Substitutions in a minibinder against a Kordia PsbP domain protein

The target is the PsbP C-terminal domain-containing protein from Kordia.

Target sequence: MKKITLLLLVTALMCITVEAQESWKTTTLDNFSIQHPNDWKADTSKTVGVDLILYAPQEIGDNFKENINVVVQDLSEYNLNLDSYTKLSEEQIKNMLEGGKITKSERITADSKTYHRIQYVGTQSGIALKFEQRYYVENDTAYVLTVTCLNSNFDAYIVLSRKIFDTFQMK

Starting binder: MDEEKIFKLVKLLVLAFKYNSKEKFEKYKELYKKAMKNPELRIKARLFLSFYVLEYVKAKERNQ

Structure prediction before any mutation:
């Protein structure tokens, strides 16, 4: 009798943990694919010229929705590579953003891909924000992945955001 | 149009969407399209779009 009761409790706990585990989906566009948890909503409308926006589920008491966006830029009219693209972006961050400050800038090679990683802060309407970006430049095309967080929430989102970024595939 | 003007235009575009001003949004969208014919402005506008996406996301939630 006691052994059967314990087994049912253990089985129920395992079912609860399995049901709490997030499942992921793939969002595929013409130029790339990316994977993300099911509860991150995808916006592919390009209403403001951004190719994809993924927004995190809003938590209780949180009035900000952390998001990831993907911008694809045709570079065929320019003479830019990853280094010069990165330089242009760094100058814009420092010179044009309110409170814009680069906190990390590094070149990463992983899984036979080379990209630039940048972290920076800025202020928007009195709100302190922190960003991480990846720049990929391939075949005269720039791919820019950006996670945007409240500065105070950056550490809570960055691990998941990098896992989402790691699923990015150029086509 | 110079870099400072494109920055202001992106900000105005996102704010027009945030406050559900369809007339202003379409006006700024058309001005933005015209500005993007300039390759120099087109390459530089990327940062401003990424930076101001927050206001678009919040406005889209309210309008949904």
């Amino acid at each position: 009798m006691k052994k059967i009761t314990l087994l049912l409790l253990v089985t129920a706990l395992m079912c609860i943990t399995v049901e709490a585990q997030e499942s992921w989906k793939t969002t595929t566009l013409d130029n790339f694919s990316i994977q993300h948890p099911n509860d991150w909503k995808a916006d592919t409308s390009k209403t403001v010229g951004v190719d994809l926006i993924l927004y995190a589920p809003q938590e209780i008491g949180d009035n900000f929705k952390e998001n990831i966006n993907v911008v694809v830029q045709d570079l065929s009219e320019y003479n830019l590579n990853l280094d010069s693209y990165t330089k242009l972006s760094e100058e814009q961050i420092k010179n044009m953003l309110e409170g814009g400050k680069i906190t990390k800038s590094e070149r990463i090679t992983a899984d036979s891909k080379t990209y630039h990683r940048i972290q920076y802060v800025g202020t928007q309407s009195g709100i302190a924000l922190k960003f991480e970006q990846r720049y990929y430049v391939e075949n005269d095309t720039a791919y820019v992945l950006t996670v945007t967080c409240l500065n105070s929430n950056f550490d809570a989102y960055i691990v998941l955001s990098r896992k989402i970024f790691d699923t990015f595939q150029m086509k | 149009m110079d870099e400072e003007k494109i920055f202001k235009l992106v900000k105005l575009l996102v704010l027009a969407f945030k406050y559900n001003s369809k007339e202003k949004f379409e006006k700024y969208k058309e001005l933005y399209k015209k500005a993007m014919k300039n390759p120099e402005l087109r390459i530089k506008a990327r940062l401003f779009l990424s930076f101001y996406v927050l206001e678009y996301v919040k406005a889209k939630e309210r309008n949904q």

All structures and binding outcomes here are predictions from modelled complexes, and none was measured.

1. Lys44 to Gly and Leu47 to Ile, both in the binder's third helix, were predicted to be harmful. Neither this variant nor the starting design could be placed reliably on the target, so contacts could not explain the result, although glycine and β-branched isoleucine generally suit helices less well than the residues they replaced. The starting design remained the template for further substitutions.

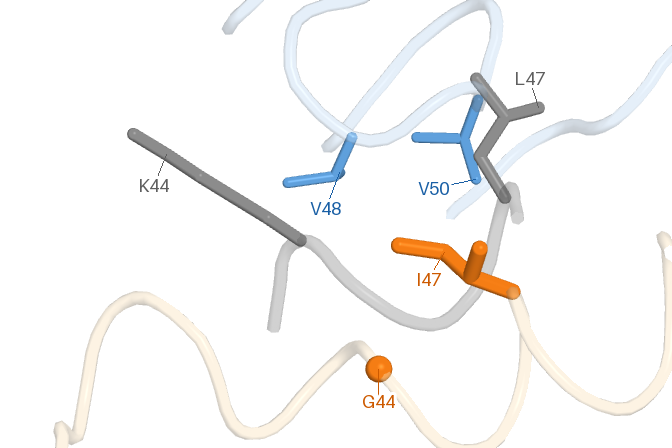
Lys44 to Gly and Leu47 to Ile near target Val48 and Val50, with the old binder laid onto the new pose, old side chains gray, new ones orange and target residues blue. Throughout, dashed lines are the polar contacts of just the one model drawn; the description keeps to bonds found in a majority of the models.

2. With Val14 to Ile in the first helix and Arg46 to Lys in the third, the modelled interface improved greatly. The binder now had a defined pose, in which Ile14 touched target Val48. Lys46 lay along target Val71 and Gln73, formed a salt bridge with Asp51 and hydrogen-bonded to the Gly49 backbone. Lysine's greasy stem and compact charged tip seemed well suited to this site, though the credit could not be divided between the substitutions. Both entered the template.

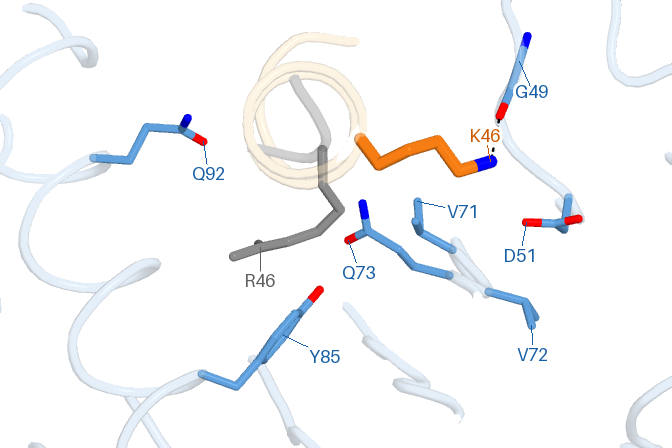
Arg46 to Lys, with target Gly49, Asp51, Val71 and Gln73.

3. Val53 to Gln together with Tyr56 to Met, in the third helix, was expected to hurt badly. Tyr56 had hydrogen-bonded to target Asp43 and rested against Thr47, Val48 and Ile53, whereas methionine reached only Val48. Binder Val53 had lightly brushed target Val50, Asn67, Asn69 and Gln124, and glutamine grazed only Asn69. Losing tyrosine's broad ring and hydroxyl was a plausible cause, and the template was unchanged.

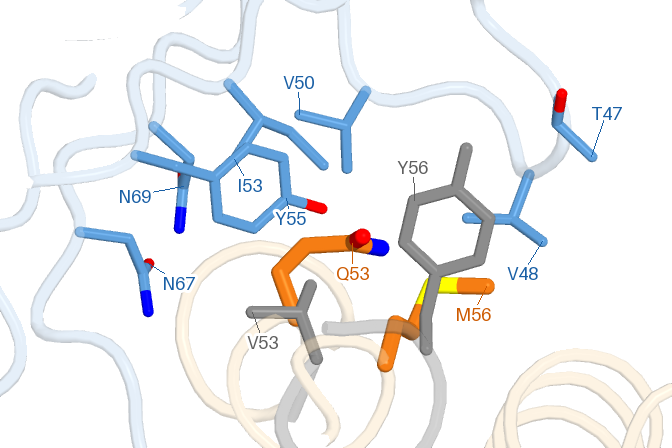
Val53 to Gln and Tyr56 to Met, with target Thr47, Val48, Val50, Ile53 and Asn69.

4. Leu54 to Ser and Glu61 to Met, toward the end of the third helix, were predicted to be advantageous. Serine kept leucine's contact with target Phe64 but gave up Gln124 and Ile127. Methionine traded glutamate's hydrogen bond to the target Lys65 backbone for wider contact along the loop of Asn63, Phe64 and Lys65. A flexible nonpolar side chain may have fitted that surface better, and both substitutions were carried forward.

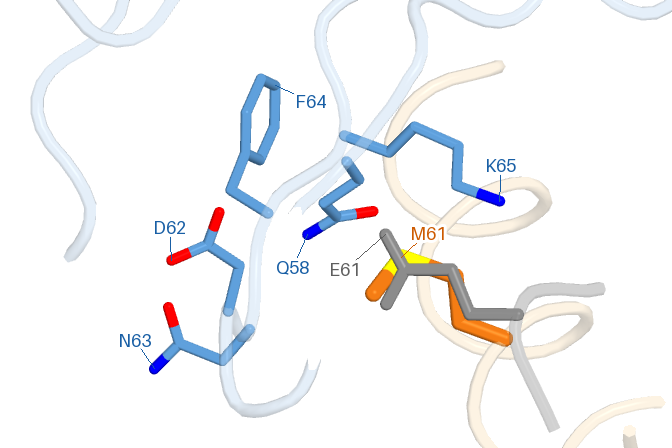
Glu61 to Met beside target Asn63, Phe64 and Lys65.

5. The modelled interface deteriorated sharply with Leu49 to Tyr and Glu55 to Val in the third helix. Leu49 had nestled against target Val48 and Val50; tyrosine lost Val50, while touching Gly49 and hydrogen-bonding to the Val48 backbone. Valine at binder position 55 touched target Gln124 but could not replace glutamate's hydrogen bond to Ser125. Either loss might have mattered, and neither substitution was kept.

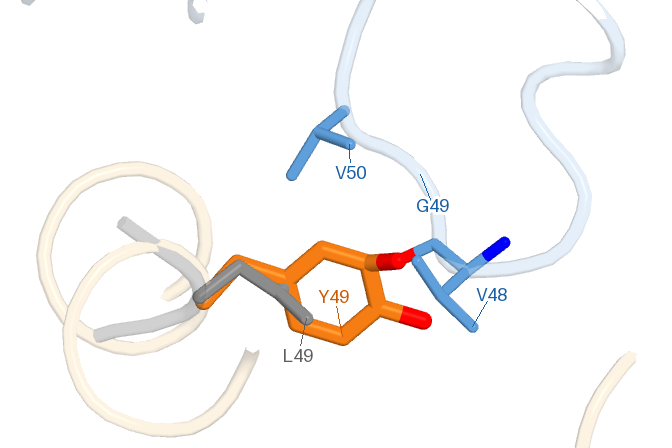
Leu49 to Tyr beside target Val48, Gly49 and Val50.

6. Phe48 to Leu and Glu55 to Met, also in the third helix, were predicted to be very damaging. Binder Phe48 had leaned on Met96 of a target helix, with its backbone hydrogen-bonded to Gln92, and leucine only skimmed these residues. Met55 lost the bond to target Ser125 and scarcely reached Gln124. Aromatic rings pair well with methionine, so leucine may have been a poor stand-in. The template stayed as it was.

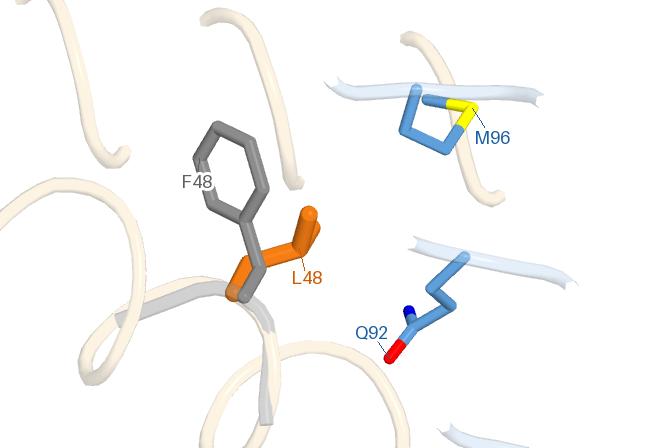
Phe48 to Leu beside target Gln92 and Met96.

7. Changing Phe48 to Asn and Met61 to Trp was predicted to be strongly harmful. The small, polar asparagine touched target Gln92 but lost Met96. Tryptophan, despite its size, kept only target Lys65 and let go of Asn63 and Phe64, perhaps because a rigid ring could not follow the loop as methionine had. Both substitutions were dropped.

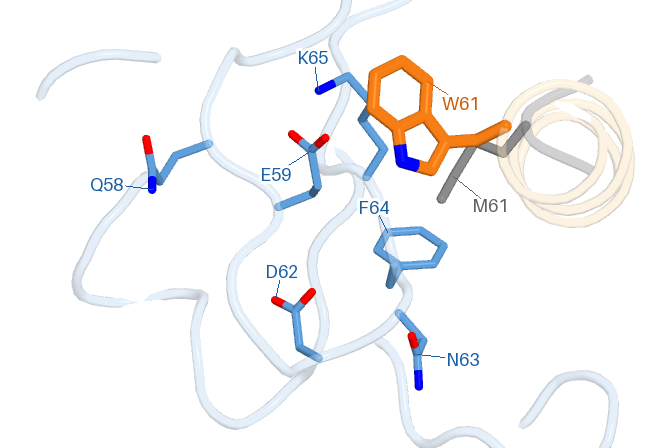
Met61 to Trp, with target Asn63, Phe64 and Lys65.

8. Ile14 to Phe with Ser50 to Gly was expected to hurt considerably. Phe14 made firmer contact with target Val48 than isoleucine had. Ser50, midway along the third helix, had hydrogen-bonded to target Gln133 and, through its own backbone, to Asn69, while glycine merely grazed Asn69 and Thr146. The missing bonds to these strand residues, and a more flexible helix, offered a likely explanation. The template was retained.

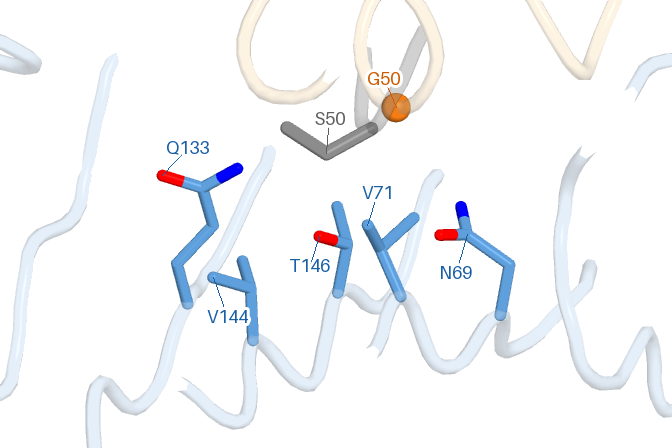
Ser50 to Gly, with target Asn69, Gln133 and Thr146.

9. Phe51 to Arg and Ser54 to Asp were predicted to be damaging. Phe51, in the middle of the third helix, had occupied a hydrophobic site formed by target Ile93, Met96, Leu97, Tyr120 and Phe131. Arginine kept Ile93 and Tyr120 and added hydrogen bonds to Ser89, Gln92 and Gln133, but lost the rest of that site. Asp54 still touched target Phe64 and added Thr148. The new contacts apparently did not repay the lost nonpolar burial or the cost of bringing charges into the interface, and the pair was discarded.

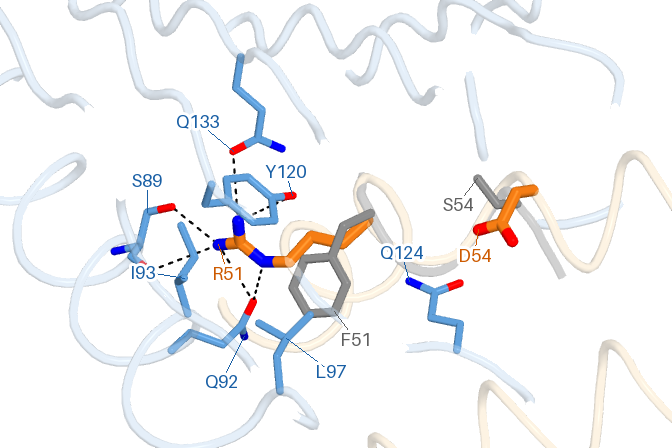
Phe51 to Arg and Ser54 to Asp, with target Ser89, Gln92, Ile93, Tyr120 and Gln133.

10. Lys44 to Pro and Lys58 to Gln, at opposite ends of the third helix, were predicted to be helpful. Pro44 preserved the binder's backbone hydrogen bond to target Gln92, so its contacts revealed no benefit. Gln58 kept target Phe64 and exchanged Ile127 for Lys65, also hydrogen-bonding to that residue's backbone. A neutral amide plausibly suited the neighbourhood of a target lysine better than another positive charge. Elsewhere, binder Lys46 regained its bond to the target Gly49 backbone. Both substitutions joined the template.

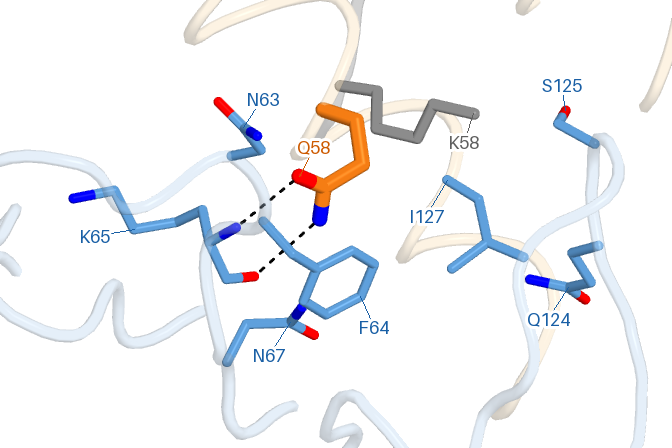
Lys58 to Gln, with target Phe64, Lys65 and Ile127.

11. After Arg42 to Ile and Glu55 to Arg, the modelled interface deteriorated severely. Arg42, early in the third helix, had formed a salt bridge with target Glu77; isoleucine offered only a backbone hydrogen bond to Gln73. The bridge between binder Lys46 and target Asp51 disappeared too. Arg55 retained glutamate's contacts with target Gln124 and Ser125, which made the lost bridges the more visible explanation, though the charge reversal could also have contributed. Neither substitution was adopted.

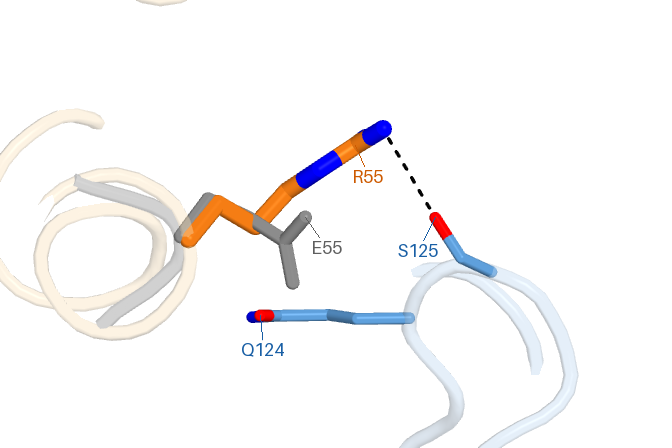
Glu55 to Arg beside target Gln124 and Ser125.

12. Ile14 to Glu and Ser50 to Ala were expected to hurt. Glu14 gave up a faint contact with target Val48 and sat near the like charge of Glu98. Ala50 kept the backbone hydrogen bond to target Asn69 and touched Val71, but lost the bonds to Thr146 and Gln133. As with glycine, removing the serine hydroxyl may have been costly, here alongside possible charge repulsion. The template was unchanged.

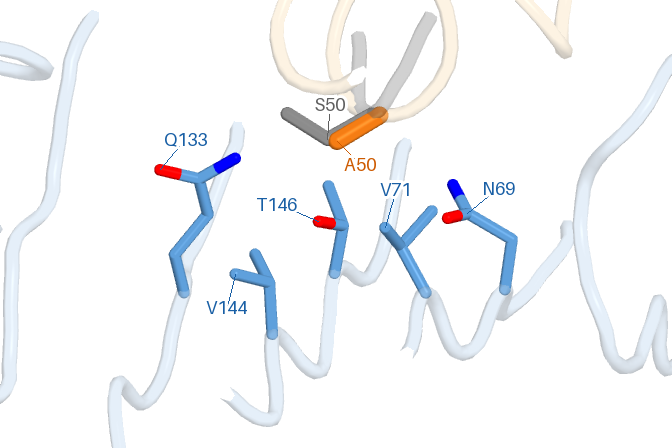
Ser50 to Ala, with target Asn69, Val71, Gln133 and Thr146.

13. Replacing both third-helix phenylalanines, Phe48 to Ile and Phe51 to Met, was predicted to be highly damaging. Ile48 lost target Met96 and hardly reached Gln92. Met51 touched target Ile93 and made a backbone hydrogen bond to Gln124, but left Met96, Leu97, Tyr120 and Phe131. Both replacements were hydrophobic, which suggested that the size and flat shape of the rings mattered too. The phenylalanines stayed.

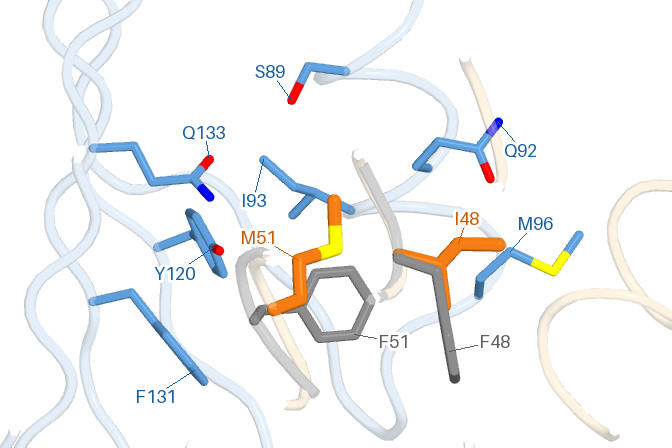
Phe48 to Ile and Phe51 to Met, with target Gln92, Ile93, Met96, Tyr120 and Phe131.

14. Lys18 to Arg with Phe48 to Ile was predicted to be very harmful. Position 18, in the binder's first helix, made no lasting target contact with either side chain. Ile48 touched target Gln92 in place of Met96, and binder Phe7 and Pro44 both lost their hold on Gln92. This pointed to the missing ring as the likely cause, and the variant was set aside.

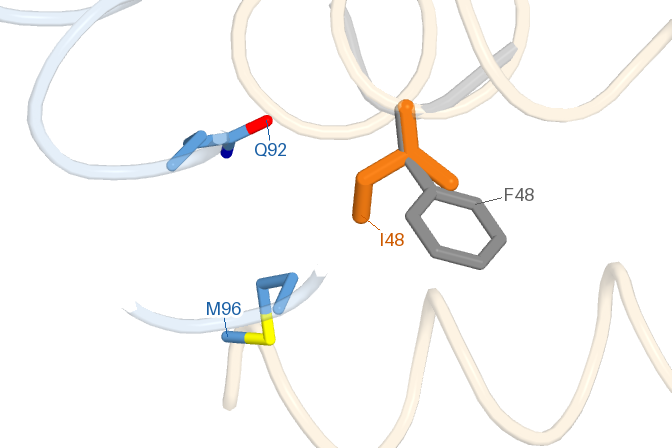
Phe48 to Ile beside target Gln92 and Met96.

15. Lys18 to Arg with Pro39 to Lys was predicted to be tolerated, with no clear gain or loss. Arg18 again stayed off the target. Lys39, at the start of the third helix, preserved proline's contact and backbone hydrogen bond with target Tyr78 and added a bond to the Glu77 backbone. The template was kept, but Arg18's apparent harmlessness here strengthened the case against Ile48 in the previous trial.

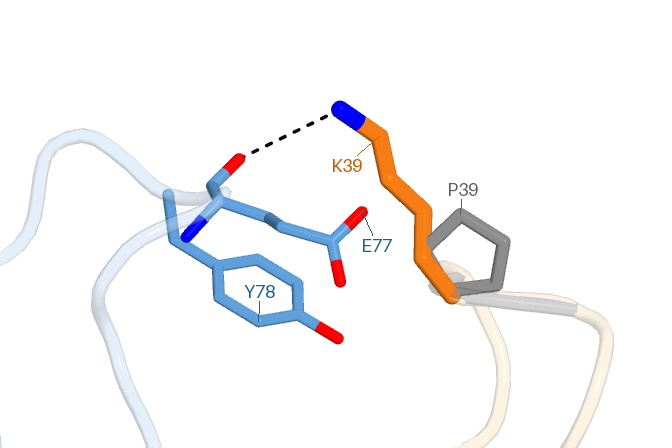
Pro39 to Lys beside target Glu77 and Tyr78.

16. Phe7 to Arg and Phe51 to Met were expected to hurt substantially. Phe7 had reached from the first helix to target Gln92 and Met96, and arginine held only Met96. Met51 touched target Ser89 and Ile93 but again left Met96, Leu97, Tyr120 and Phe131. Weaker aromatic coverage of this patch probably explained the result, and neither substitution was kept.

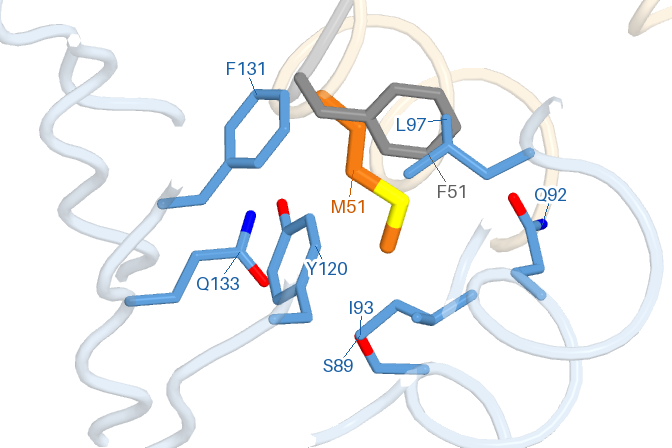
Phe51 to Met, with target Ser89, Ile93, Leu97, Tyr120 and Phe131.

The best design was the template from trial 10, carrying Val14 to Ile, Lys44 to Pro, Arg46 to Lys, Leu54 to Ser, Lys58 to Gln and Glu61 to Met. Its modelled interface was well defined and greatly improved over the start.

Final binder: MDEEKIFKLVKLLILAFKYNSKEKFEKYKELYKKAMKNPELRIPAKLFLSFYVSEYVQAKMRNQ

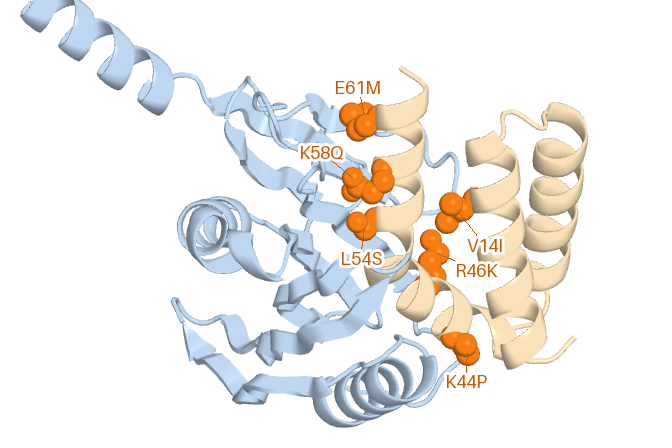
The final complex, with the target pale blue, the binder pale orange and the side chains that differ from the start as orange spheres.

The predictions favored a binder that laid its third helix across the target's strands and neighbouring helix, with aromatic rings covering the patch around target Met96. Binder Phe48 and Phe7 met that methionine, and Phe51 extended to target Leu97, Tyr120 and Phe131. The case was strongest for Phe48; since substitutions always came in pairs, all single-position preferences remained inferences.

Along the rest of the helix, the models favored positive side chains at binder positions 42 and 46, facing target Glu77 and Asp51, and small hydroxyl side chains at 50 and 54, bonding to target Gln133 and Asn67. Binder Leu49, Val53 and Tyr56 covered the target's Thr47 to Val50 loop and Ile53, while Glu55 bonded to target Ser125. Near target Lys65, a neutral amide at binder position 58 and a flexible methionine at 61 were preferred. Binder positions 18 and 39 appeared to have some latitude.

The predictions argued against replacing the interface rings with aliphatic or polar side chains, removing the Ser50 hydroxyl or the Arg42 charge, putting bulky rings at binder positions 49 or 61, and placing an acid near target Glu98. Added hydrogen bonds did not guarantee a predicted gain when existing nonpolar contacts were lost.